# Fitting a helical minibinder to the loops and strands of a bacterial acetyltransferase

How does a small helical protein grip a surface where greasy side chains sit among charged ones and exposed peptide groups? Covering the nonpolar parts is favorable, but any polar group stripped of water along the way needs a new partner. That is the problem at this site on bacterial 2,3,4,5-tetrahydropyridine-2,6-dicarboxylate N-acetyltransferase. All structures and binding effects here are computed predictions, not measurements.

Target sequence: MLVKTVNGKMPLIPEDCYVAENATIVGDVIFGKECSVWFNAVVRGDVHSIRIGNKVNIQDGAVIHCTYLKHPTEIGNNVSIGHKAIVHGCTIKDNVLIGMGAIVMDGCVVESNSIVAAGSVVTQNTVVESGTIYAGIPAKKVKDMNQSDFAGEIERISNNYVMYSSWFKE

Starting binder, 71 residues: GASREGPEELVRRMVGAYRLTMAQLMKFSDSYLETVVRTWLRRNDLLTPERRAAVAAVLKEIVAAARERAR

Here is the predicted structure of the unmutated complex.
Amino acid sequence: MLVKTVNGKMPLIPEDCYVAENATIVGDVIFGKECSVWFNAVVRGDVHSIRIGNKVNIQDGAVIHCTYLKHPTEIGNNVSIGHKAIVHGCTIKDNVLIGMGAIVMDGCVVESNSIVAAGSVVTQNTVVESGTIYAGIPAKKVKDMNQSDFAGEIERISNNYVMYSSWFKE
Amino acid sequence: GASREGPEELVRRMVGAYRLTMAQLMKFSDSYLETVVRTWLRRNDLLTPERRAAVAAVLKEIVAAARERAR
Repeated sequence: MLVKTVNGKMPLIPEDCYVAENATIVGDVIFGKECSVWFNAVVRGDVHSIRIGNKVNIQDGAVIHCTYLKHPTEIGNNVSIGHKAIVHGCTIKDNVLIGMGAIVMDGCVVESNSIVAAGSVVTQNTVVESGTIYAGIPAKKVKDMNQSDFAGEIERISNNYVMYSSWFKE
Repeated sequence: GASREGPEELVRRMVGAYRLTMAQLMKFSDSYLETVVRTWLRRNDLLTPERRAAVAAVLKEIVAAARERAR
């Protein structure tokens, strides 16, 4: 992995996390426990802070960044950031799935127990309501979730990535 | 309470959890050292104003001593 210090701030990665050998993590980034950062992912906390909770998986080619001094990126627990997703200057709360190829833009708040569908664009300052699925370009609410069904599925995906990461720690 | 880990032990535990070296810590700003302490204590359900202050002071003292030796 490429890890870089910027302005006296270095990525802090707990020992139980997995980071792929070609992932890039820069600057003011602090991870929780049991996270995984997959191949070619970029987490760049150079222009603002990035805070990531426990059991977060940042899948292949995903990009997490911020807006200079204006918008940090904050990610809660049990969050899955799908392949090639872009999470930029926003707040993602607990138990969320960001679908592959989705874009979550500055000032967005993705509330707990929600899904942003694959390929969606959540435009600036959008609130994705708890217990819902948002989809499309621009992303709009398309479904209310049965919270117990989707909460279990989101947590299952997060737990699966802890298991997947164990295959690479040998 | 009083039988719990002291600030020096908590610094060692935090530094170990992040696999931090002294060379890395010496590059952190003082404000970042405080951010690291607060964040780690919070995530481990150990955050109180007293603990934050004591752990940060110990960490800063250790880093300052190391910077002085490296001059």

Each mutant is made from the best design so far, the incumbent, and compared with it. Target residues are labelled as such; all others belong to the binder.

## Helix 3 at position 32, with helix 1 and its following loop

L20W/Y32D is predicted to diminish binding greatly. In the starting design, loop residue L20 rests against target L12, while Y32 on helix 3 lies along target K9 and hydrogen-bonds to the backbone of target M10. The mutant has no reliable bound pose. Tryptophan may crowd the loop, and aspartate lacks tyrosine's reach and broad face, but their effects cannot be separated here.

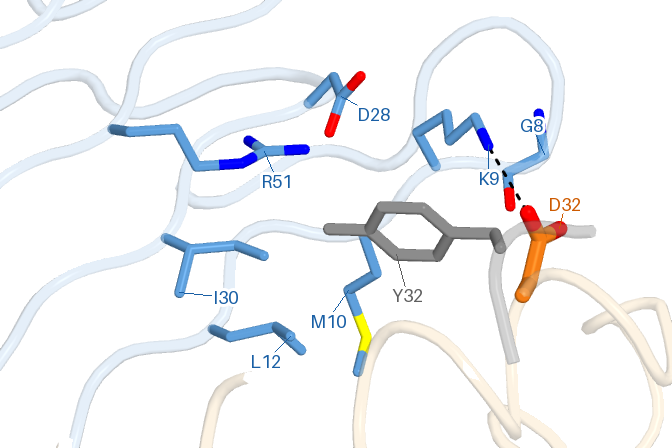
Y32D near target K9, M10 and D28, with the old side chain in gray, the new one in orange and target residues in blue. Each close-up shows one of several predicted models, with close polar atoms joined by dashes; only those that persist from model to model count as bonds in the text.

With A17R/Y32P, the modelled interface deteriorates severely, and the binder's placement is again uncertain. A17, on helix 1, normally shares a backbone-to-backbone hydrogen bond with target E15, which arginine could in principle keep. Proline is the likelier problem, since it removes the phenol and tends to disrupt helices.

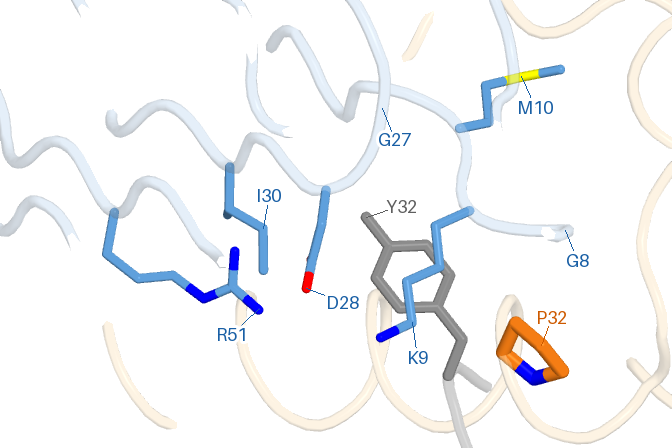
Y32P beside target G8, K9, M10 and I30.

R19H/Y32Q also brings a large drop in predicted binding, with no dependable pose. In the incumbent, loop residue R19 leans on target E15 and hydrogen-bonds to its backbone. Histidine and glutamine can both form hydrogen bonds, but each is shorter than the residue it replaces and may not reach the same partner.

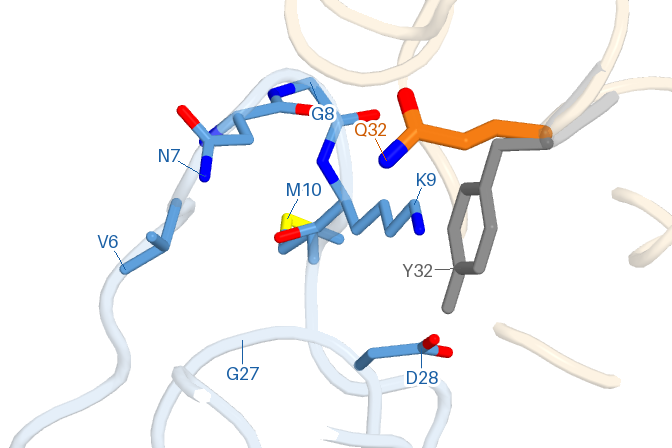
Y32Q overlaid on the incumbent's pose, near target V6, G8, K9 and M10.

For G16A/L20Y, the modelled interface deteriorates, though less steeply. G16 on helix 1 only grazes target E15, and L20 supplies an aliphatic contact with target L12. Both replacements add bulk, which might not fit, but the mutant's placement is too uncertain to show a cause.

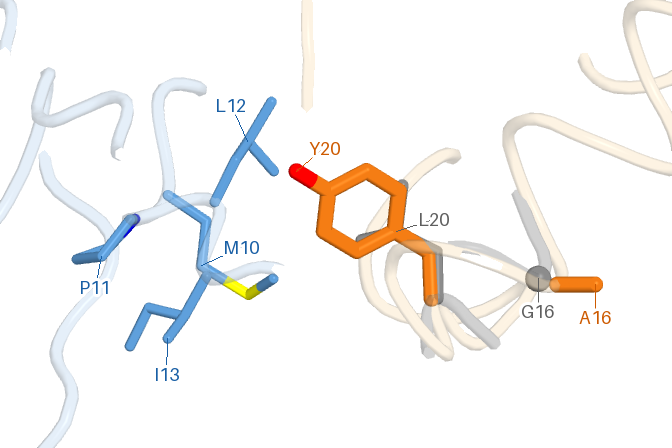
L20Y and G16A superimposed on the incumbent's pose, with target M10, P11, L12 and I13.

Y32Q alone is predicted to diminish binding sharply. No trustworthy pose remains, so this replacement is damaging even without R19H. A flexible amide apparently cannot substitute for a rigid ring that lies against target K9 while holding a hydroxyl out toward the neighboring backbone.

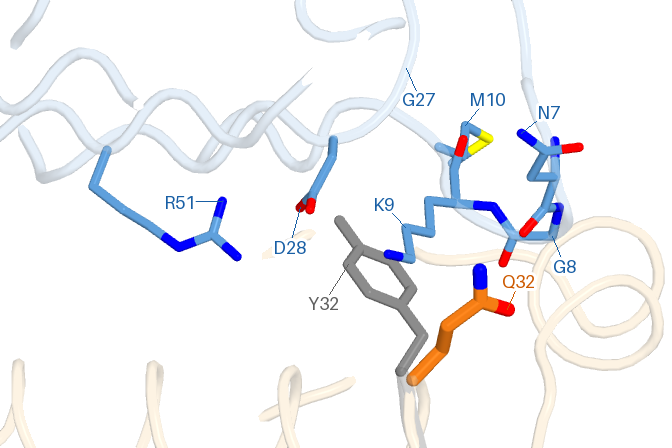
Y32Q laid onto the incumbent's pose among target K9, M10, D28 and R51.

Under R19I, the modelled interface deteriorates badly, leaving no well-defined binding mode. Isoleucine offers a packing surface, but its side chain cannot donate a hydrogen bond to the backbone of target E15. This suggests that the loop needs a long polar residue here, although isoleucine's branching could also alter the loop's shape.

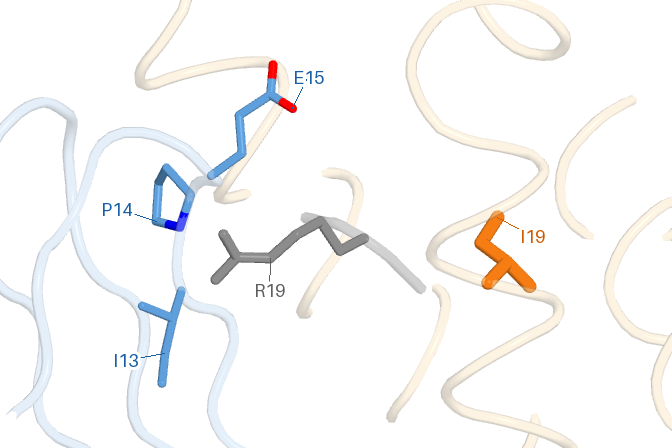
R19I placed on the incumbent's pose next to target I13, P14 and E15.

Y18R causes a large loss of predicted binding. Y18 on helix 1 covers target L12 and P14, a nonpolar patch well suited to an aromatic ring. The arginine mutant cannot be placed with confidence, plausibly because a flexible, charged side chain makes a poor cover for that patch.

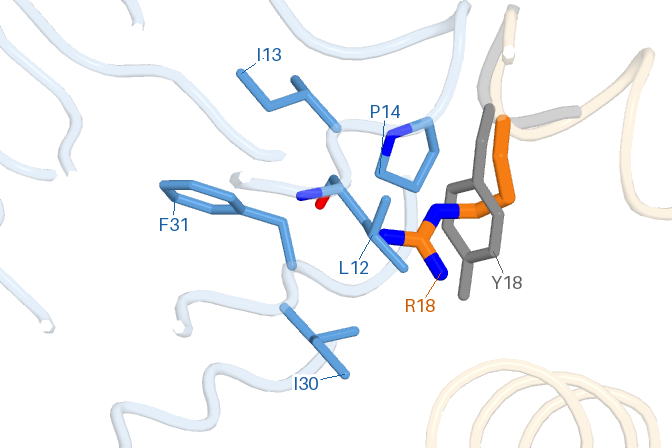
Y18R overlaid on the incumbent's pose, with target L12, P14, I30 and F31.

A17V/Y18S likewise makes the modelled interface deteriorate greatly, and no convincing pose emerges. Serine is probably too small to span target L12 and P14, while valine, less favorable in helices than alanine, may add to the cost. The starting design remains the incumbent.

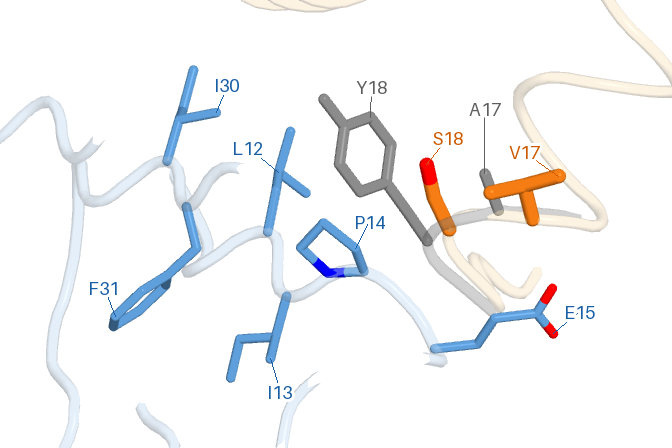
Y18S and A17V set onto the incumbent's pose beside target L12, P14 and E15.

## Helix 3 along the target strands, and the loop before it

T39H is predicted to boost binding greatly. Threonine at this helix 3 position touches only target I30. Histidine keeps that contact, extends to target F31 and R51, and hydrogen-bonds to the backbone of target I52. Its ring seems to suit these strands by combining a flat packing face with a polar edge.

Nearby R43 rearranges, giving up hydrogen bonds to the backbone of target F31 and I52. It now touches target G53 and bonds through its own backbone to target N54, while Y32 gains contact with target I30. T39H is carried forward.

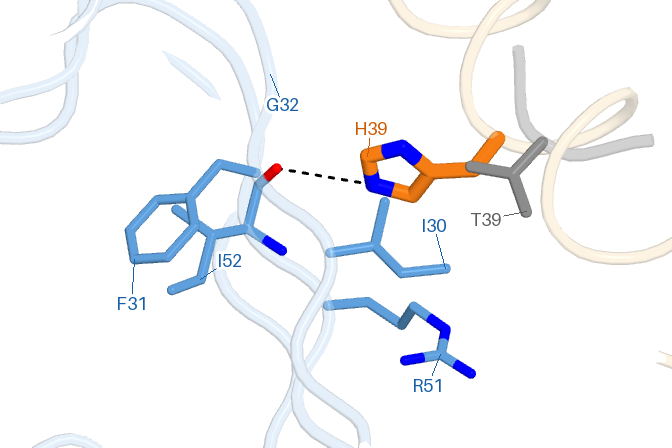
T39H with target I30, F31, R51 and I52.

With F28W/R43A, the modelled interface improves. In the loop before helix 3, F28 sits against target M10, whereas W28 meets target L12 and hydrogen-bonds to the backbone of target G8. Tryptophan has a ring NH that phenylalanine lacks. A43 sheds arginine's packing against target G32, G53 and N54 but keeps the backbone hydrogen bond, which needs no long side chain. Y32 also trades contact with target L12 and I30 for a hydrogen bond to target D28. Either replacement could be responsible for the gain, and both join the incumbent.

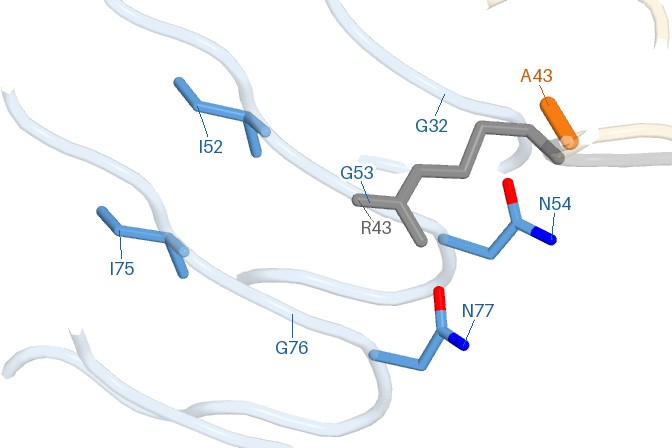
R43A beside target G32, I52, G53 and N54.

W28N/N44Y is predicted to diminish binding. Asparagine preserves the hydrogen bond to target G8 but loses the contact with target L12, which L20 now touches. On helix 3, Y44 settles against target K33, a residue N44 only brushes. Elsewhere, Y32 loses its bond to target D28 and H39 slips off target F31. One reading is that position 28 needs nonpolar surface more than a hydrogen bond, though N44Y may share the blame.

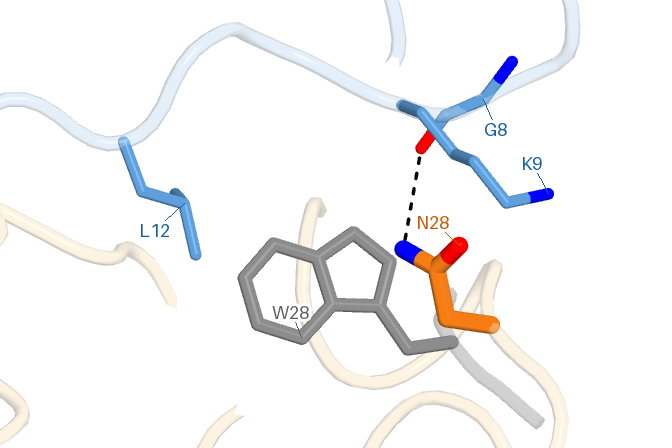
W28N near target G8, K9 and L12.

## The end of helix 1 and the flanking contacts

Y18H/N44D makes the modelled interface deteriorate sharply. Histidine still lies against target L12 and P14, so the contacts there do not explain the drop. D44 finds no steady partner, despite the positive charge of nearby target K33. New interactions, including a salt bridge from R19 to target E15, come with losses: W28 releases target G8, Y32 releases target D28 and H39 leaves target F31. A smaller, more polar ring at 18 and an unpaired charge at 44 are both plausible costs.

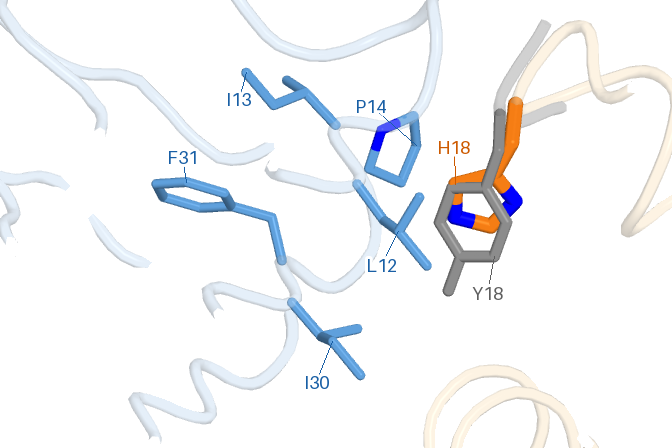
Y18H among target L12, I13, P14 and F31.

A17I leaves predicted binding about the same. Isoleucine retains the backbone hydrogen bond with target E15 and adds packing against target P14 and E15, while Y18 picks up target I13. However, the hydrogen bonds from W28 to target G8 and from Y32 to target D28 disappear, perhaps offsetting those gains. The incumbent keeps alanine.

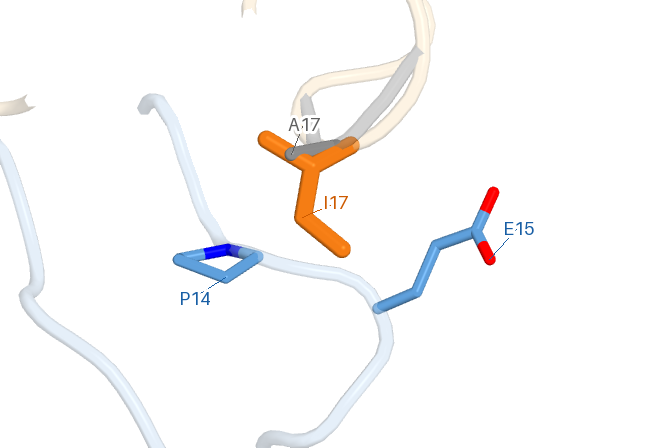
A17I next to target P14 and E15.

A17E/Q24Y is predicted to boost binding. E17 keeps the backbone bond with target E15 and adds a salt bridge to target K33. On helix 2, Q24 hardly reaches target M10, but Y24 lies against it and hydrogen-bonds to the backbone of target G8 and M10. W28 gives up its own bond to target G8, and Y32 its bond to target D28. Both the charge pairing and the tyrosine's mix of packing and hydrogen bonding look useful, but neither is tested alone. This mutant becomes the incumbent.

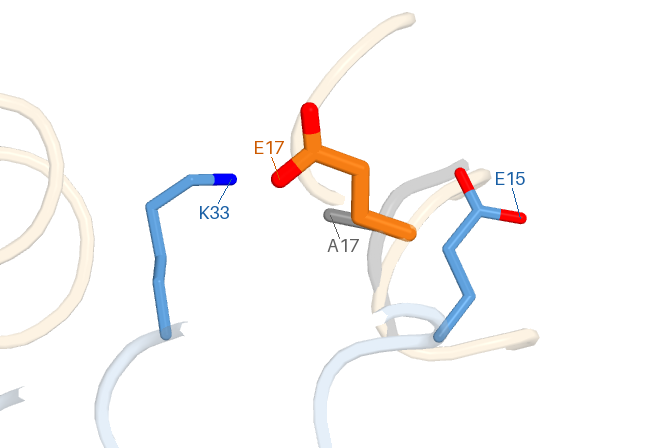
A17E with target E15 and K33.

With E17Q/Y32L, the modelled interface deteriorates severely. Neutral glutamine retains the backbone bond with target E15 but forfeits the salt bridge to target K33, and leucine scarcely reaches target K9, where tyrosine fits closely. Earlier incumbents manage without that salt bridge, whereas every mutant lacking Y32 fares much worse, so Y32L is probably the larger cost.

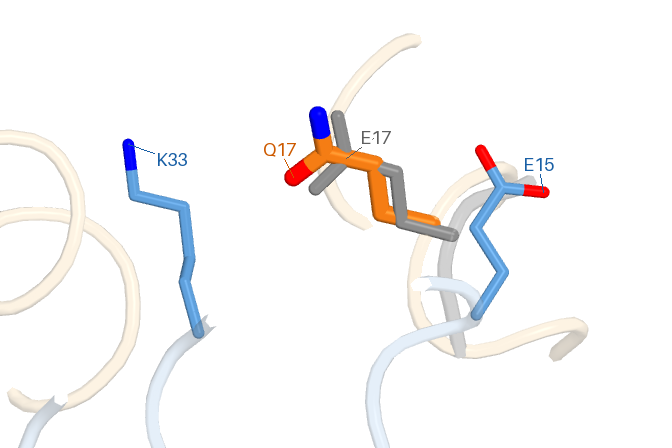
E17Q beside target E15 and K33.

## The whole interface

The best design overall is A17E/Q24Y/F28W/T39H/R43A. Its interface is modelled with confidence, and its predicted binding is far better than that of the starting design.

Final sequence: GASREGPEELVRRMVGEYRLTMAYLMKWSDSYLETVVRHWLRANDLLTPERRAAVAAVLKEIVAAARERAR

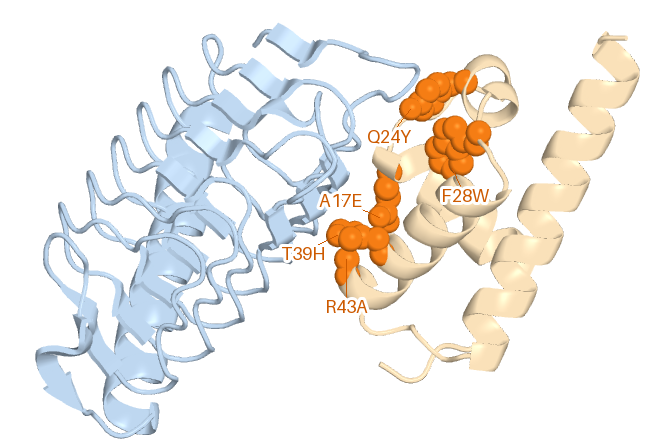
The final complex, with the target in pale blue, the binder in pale orange and side chains that differ from the start as orange spheres.

The predictions favor aromatic side chains that also carry a polar group. Y18 covers target L12 and P14, Y32 lies along target K9, and H39 packs across the strands while bonding to the backbone of target I52. Position 19 favors arginine, a long donor that in the final model reaches the backbone of target I13. Single replacements support each of these choices.

Paired replacements give less direct support for an acid at 17 facing target K33, tyrosine at 24 against target G8 and M10, and tryptophan at 28, which joins V36 on target L12. Position 43 can be small because it bonds through its backbone, and asparagine at 44 offers target K33 a neutral hydrogen-bonding partner.

The predictions disfavor removing the ring at 18 or 32 or putting a short nonpolar residue at 19. More tentatively, they argue against enlarging L20, shrinking W28, or exchanging N44 for aspartate or tyrosine.